The target is a RusA family crossover junction endodeoxyribonuclease: MFQVHGLPTPQGSTRAFVVKGKPIITSTAKGLSAWRRLVADVAQDFAPEQPWEGPVGIDLHFGLPKPKSAPKTRRVWPDKRPDLDKLTRAVLDALTYVVFADDSQVVEIRATKDYGAPGVAVEVHRILDPAISSG

The starting design is a 72-residue minibinder: QPELRRVGRLDFPFDEEFLADLRRQGLEFRAYREPVRYKGEPPVDGIAVYVRPADVARFRRIRAAFRERRAQ

In silico complex, binder last:
């Protein structure tokens, strides 16, 4: 398990190359490339020397900054943008080539978002065949 | 002769200042050019860094401090 501090940025609708600046590209969310690269950079400290192959599961817990208009003493859920699945997509893409070779290896996902310190807590685990693990 | 362990991939040329910091602090390392892949992006120039196993934790502390400075 590891923590990445920073503003979680959702994956946009485009799969094209993202270039910050003017020229040719999509309306991808500002800062997405920087966020994904930060996630990858932190993740490599905890990753295997070679990306895992075979099935993996992932647990993600996103913290998002609380809006100033939100009640100070009552719990409020972030039931607005950014969408949890798009936040998850950005992290899965960032972990590809670092923790695992292909995000098709991901066979289970648990993800949450809540107001709190901006960032994501990440855990990736291998899925072992019960018969092989004798456990 | 001590074995070196791969500790990370760094984006070239943005990491030349970081490599200079490693040298200034006297950390023994080898660095090799190696493309860095990010899903959905073209490969970028990068550097793979290798250090002694005993220096892995020190490398990671230095890298973490560098990330904090770069984040601005």

The site centres on a helical stretch of the target, with basic R36 and R37 at one end and D41, Q44 and D45 further along. The binder's first strand pairs D11 with target R37 and hydrogen-bonds to target Q44 through the backbone at R9. Its second helix faces the target's aspartates with R60, R63 and R67. A binder loop carrying R37, Y38, K39 and E41 reaches target R36, R37, D93, T96, Y97 and D103. All structures and binding effects here are predicted by computer, and none is measured.

The first candidate changes binder E41K, and the modelled interaction gets much weaker. The glutamate forms a salt bridge with target R37, whereas the lysine variant yields no reliable pose. A positive charge near the target's arginines is plausibly repelled, though there are no new contacts to confirm it.

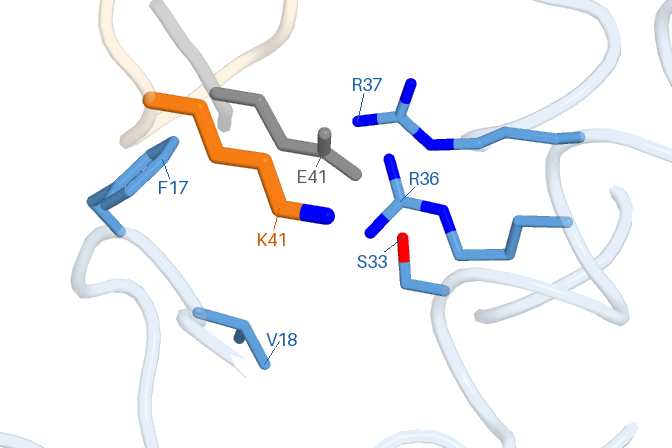
E41K laid onto the earlier design's pose, with the old side chain gray, the new one orange and target residues, including R36 and R37, blue. Each close-up shows one of several predicted models, with close polar atoms joined by dashes; only those that persist from model to model count as bonds in the text.

R67L, in the binder's second helix, comes out far behind in the prediction. The arginine rests against target L38, D41 and V42 and forms salt bridges with both aspartates, D41 and D45. With leucine, the binder cannot be placed with confidence. This patch appears to need a long, positive side chain, and hydrophobic bulk alone is a poor substitute.

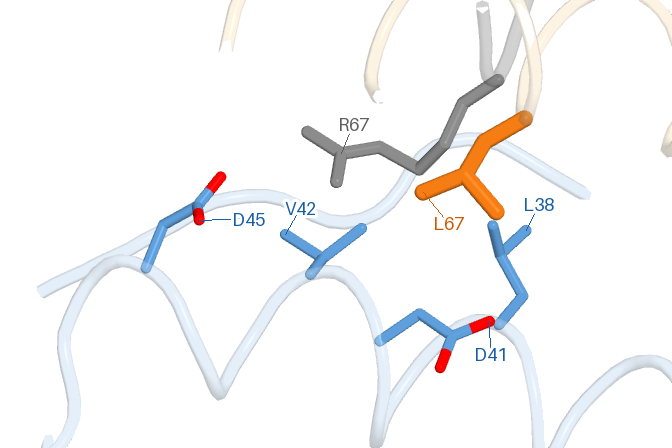
R67L with target L38, D41, V42 and D45.

Combining G8V in the strand with R63H and R67F in the helix makes the modelled interaction weaker. Binder V8 lies against target Q44, which glycine hardly reaches. H63 trades a salt bridge with target D41 for a hydrogen bond and packing at D45, while F67 still touches target L38 and D41 but cannot pair with the acids. The pose moves, and binder E41 loses target R37. Removing positive charge from the helix is a likely cost, but the changes are not separated here.

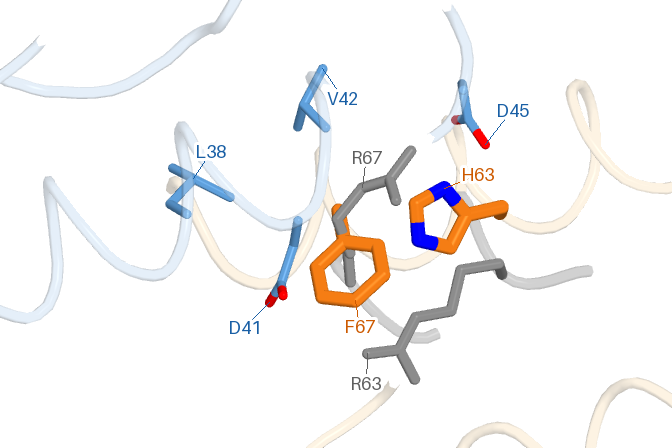
R67F and R63H with target L38, D41, V42 and D45.

With Y38E in the binder's loop, the candidate falls behind in the prediction. The tyrosine packs against target R37, and the glutamate forms a salt bridge with it instead. Binder E41 loses its own bridge to that arginine, so the change seems to swap one acidic partner for another while giving up the aromatic packing.

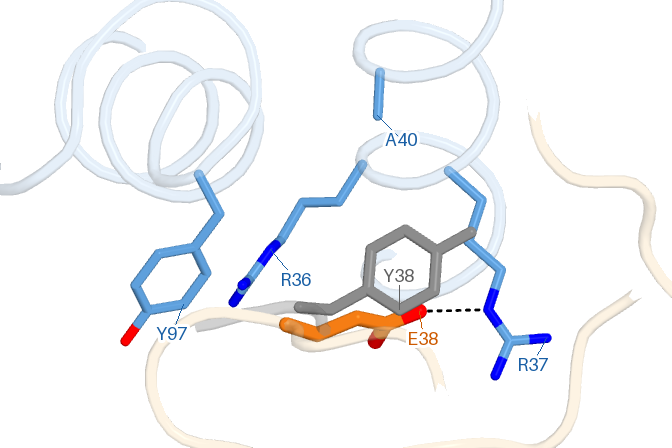
Y38E with target R36, R37, A40 and Y97.

G8V on its own makes the modelled interaction stronger. Valine packs against target Q44 where glycine offers almost nothing, and its branched side chain generally suits a strand. The binder repositions, gaining a hydrogen bond from its R6 to the backbone of target E49 and losing the bridge from its E41 to target R37. This suggests that the helix changes caused the earlier combined loss. G8V is carried forward in the best design so far.

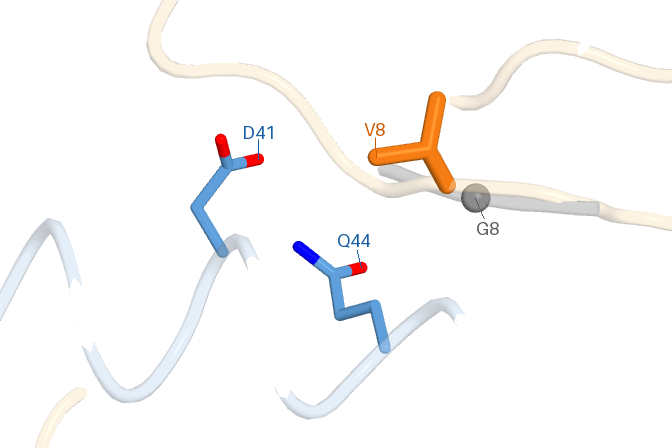
G8V with target D41 and Q44.

The next candidate carries R6Y, V8L and P13R, and it comes out behind in the prediction. Binder Y6 gives up the hydrogen bond to target E49, and both it and L8 only graze target Q44. R13 brings a positive charge close to target R37, where proline has no lasting contact. Any of these could hurt, and the return of binder E41's salt bridge in the shifted pose does not compensate.

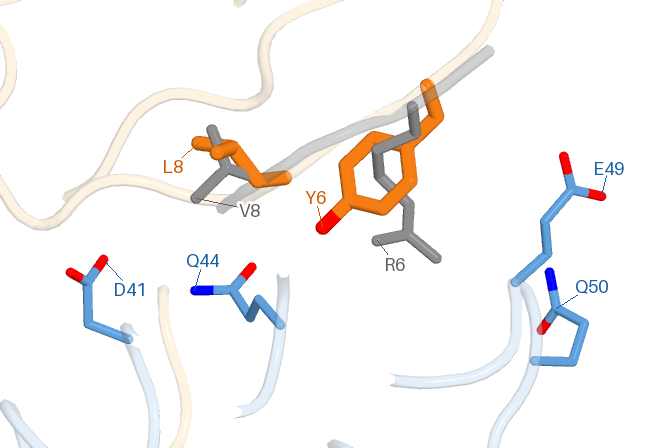
V8L and R6Y with target D41, Q44, E49 and Q50.

After V8D, the modelled interaction is much weaker. Aspartate scarcely meets target Q44, and as the pose moves, binder R6 loses target E49 while binder E41 regains target R37. Beyond the lost packing, a negative charge is probably unwelcome near target D41, and aspartate is a poor strand former.

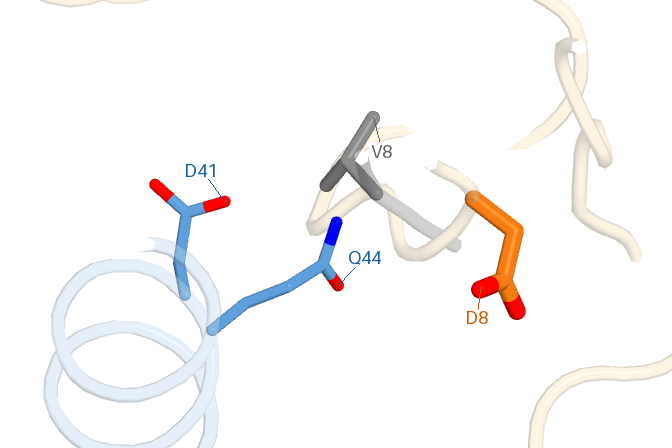
V8D with target D41 and Q44.

R9Y, one step along the strand, also trails in the prediction. Tyrosine keeps the backbone hydrogen bond to target Q44. In the altered pose, binder R6 lets go of target E49, while binder E41 pairs with target R37 and binder R60 reaches the backbone of target A47. These exchanges do not clearly explain the loss.

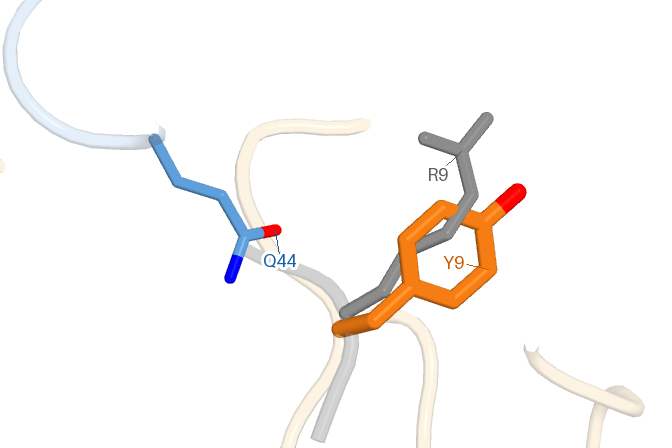
R9Y with target Q44.

V7S leaves the modelled interaction about the same. Valine only brushes target Q44, and serine makes no consistent contact. The binder nonetheless shifts: its D11 replaces R9 in backbone bonding to target Q44, its V8 and R6 contacts go, and its E41 and R67 gain contacts with target R37 and D41, respectively. The two arrangements seem comparable, and V7 stays.

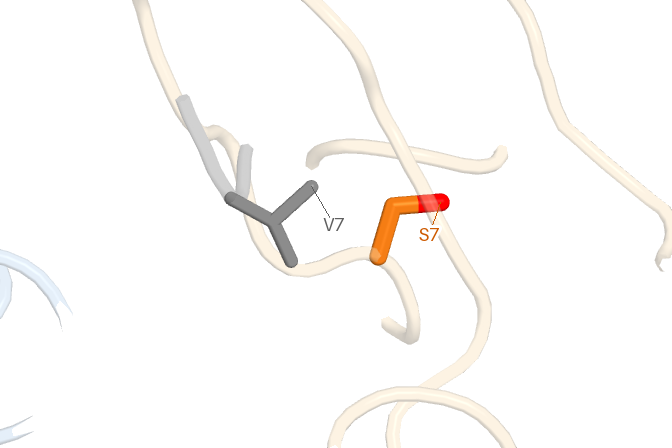
V7S, with the old binder laid onto the new pose and no target residue close enough to draw.

The conservative loop change K39R makes the modelled interaction weaker. Both side chains form salt bridges with target D93 and D103, pack against D93 and T96, and sit near the like charge of target R89. Arginine, however, loses the backbone hydrogen bond to target R36 and the packing on D103. Its larger head group may disturb how the loop sits.

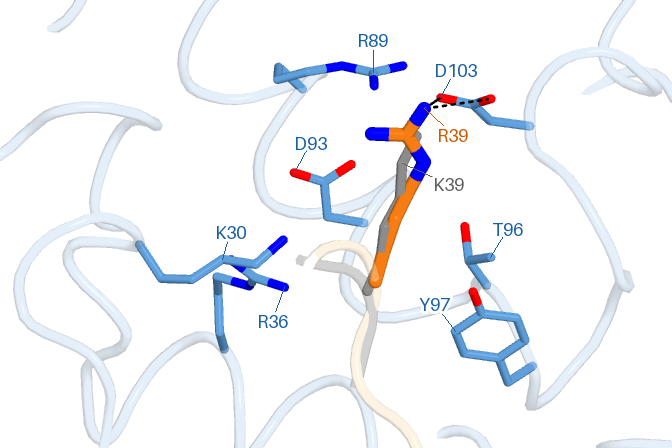
K39R with target R36, R89, D93, T96 and D103.

Together, V8G, D11E and F12G come out behind in the prediction. Binder E11 keeps the salt bridge with target R37 and adds packing there, but the return to glycine at position 8 gives up the packing on target Q44. Position 12 has no regular target contact before or after, though glycine could loosen the binder's fold. The pose shifts, and binder R6 loses target E49. Undoing the helpful valine is a plausible part of the cost.

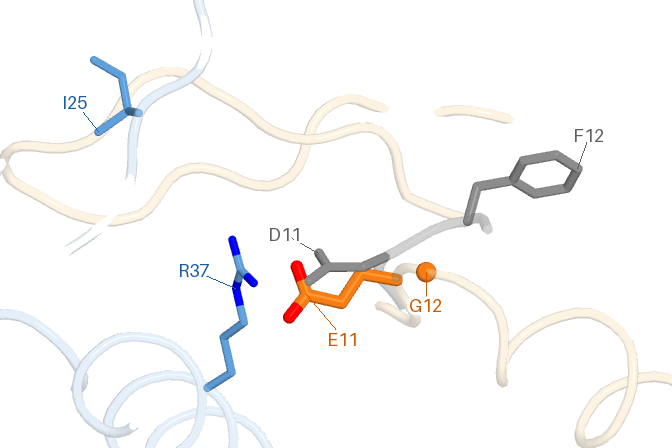
D11E and F12G with target I25 and R37.

Taken alone, D11E comes out ahead in the prediction. The salt bridge with target R37 remains, now on a longer side chain. The contacts change in the helix: binder R63 gains a salt bridge and packing with target D45, while binder R60 stops packing there and bonds to the backbone of target A47. The extra reach may let the helix settle without straining the bridge. The best design so far now holds G8V and D11E.

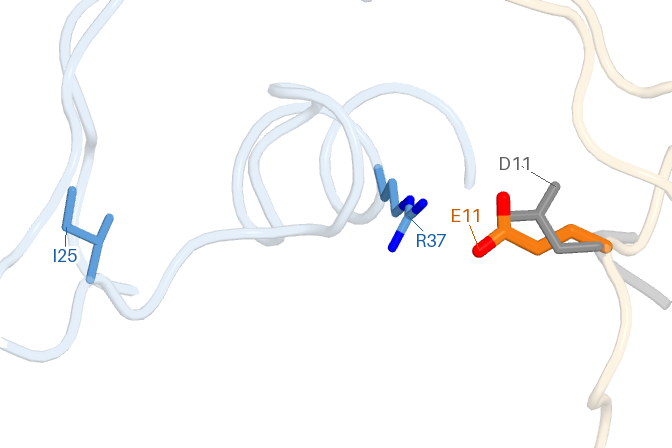
D11E with target I25 and R37.

With R9N, F14L and L27I, the modelled interaction gets stronger. Binder N9 preserves the backbone hydrogen bond to target Q44, and loop positions 14 and 27 make no sustained target contact in either form. Binder R60 gains a bond to the backbone of target Q44 and packing on D45, while binder R5 loses a salt bridge with target E49 and binder Y38 leaves target R37. The benefit may be indirect and cannot be assigned to one change. All three join the best design so far.

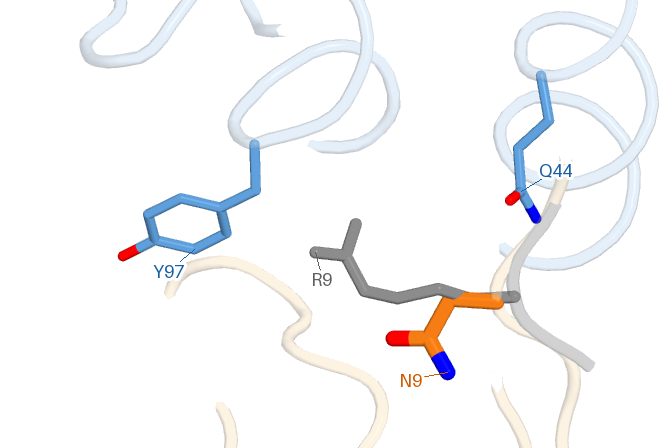
R9N with target Q44 and Y97.

A candidate with R5N, L10V and E41W lands far behind in the prediction. Beforehand, binder R5 rests on target E49, L10 lightly touches target D41 and Q44, and E41 now packs against target S27 and L32 and bonds to the backbone of T28. No dependable pose emerges afterwards. Tryptophan may be too bulky for that spot, but the other changes could contribute.

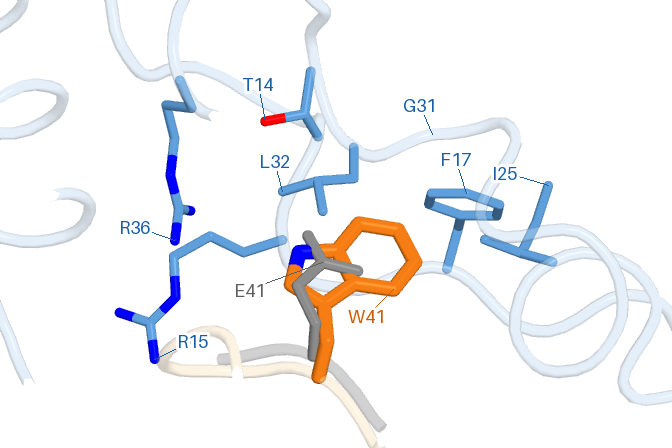
E41W with target residues including F17, I25, L32 and R36.

V8K, E41A and R63K together leave the modelled interaction much weaker. Binder K8 still packs on target Q44, and K63 keeps the salt bridges with target D41 and D45, though not the packing on D45. Alanine loses all of E41's contacts, and binder R60 loses its bonds to the backbone of target Q44 and A47. The loss of E41 is a reasonable suspect, although this candidate does not isolate it.

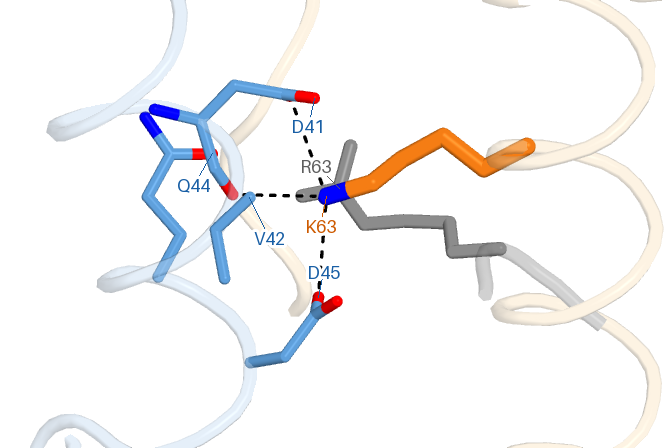
R63K with target D41, V42, Q44 and D45.

K39V comes out roughly level in the prediction. Valine gives up the salt bridges with target D93 and D103 but also escapes the like charge of R89. It keeps the backbone hydrogen bond to target R36 and packs against D93, T96 and Y97, while binder R6 gains a backbone bond to target E49. Given the arginine result, fit and backbone bonding may matter more here than charge. K39 is retained.

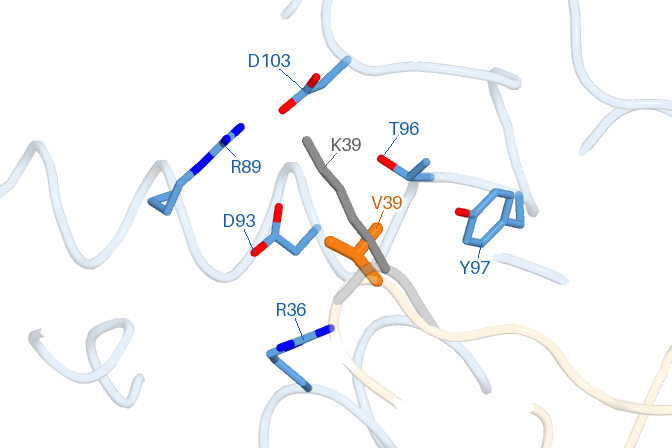
K39V with target R36, R89, D93, T96, Y97 and D103.

The best design overall carries G8V, R9N, D11E, F14L and L27I, and is predicted to be far ahead of the start, with a confidently modelled interface: QPELRRVVNLEFPLDEEFLADLRRQGIEFRAYREPVRYKGEPPVDGIAVYVRPADVARFRRIRAAFRERRAQ

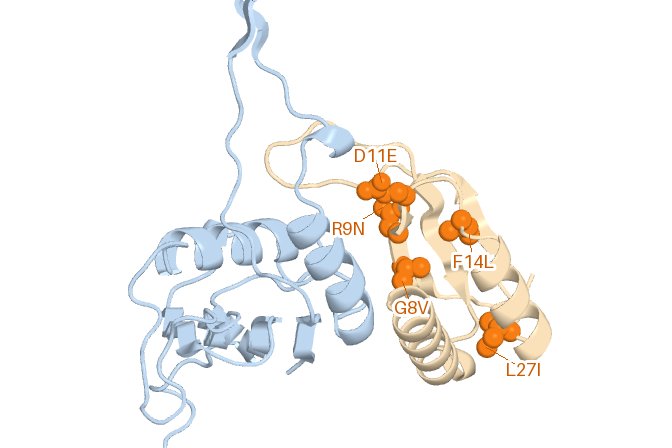
The final complex, with the target pale blue, the binder pale orange and side chains that differ from the start as orange spheres.

Against this target, the predictions favor a positively charged helix facing target D41 and D45. Binder R63 and R67 supply the salt bridges, and R60 bonds to the target backbone at Q44, D45 and A47. Every candidate that replaces R63 or R67 falls behind, though only R67 is tested alone.

On the binder's strand, the predictions favor a compact hydrophobic residue, valine, at position 8 against target Q44, and glutamate over aspartate at 11 to meet target R37. Position 9 binds through its backbone, with asparagine accommodated and tyrosine disfavored. Aspartate at 8 is a change to avoid.

In the binder's loop, the predictions favor keeping glutamate at 41, which ends up against target S27, T28 and L32, and tyrosine rather than glutamate at 38. Binder R37 bonds to and packs on target Y97 but is never varied. Position 39 accepts lysine or valine, both of which preserve the backbone bond to target R36. Arginine at 39 and lysine at 41 are best avoided.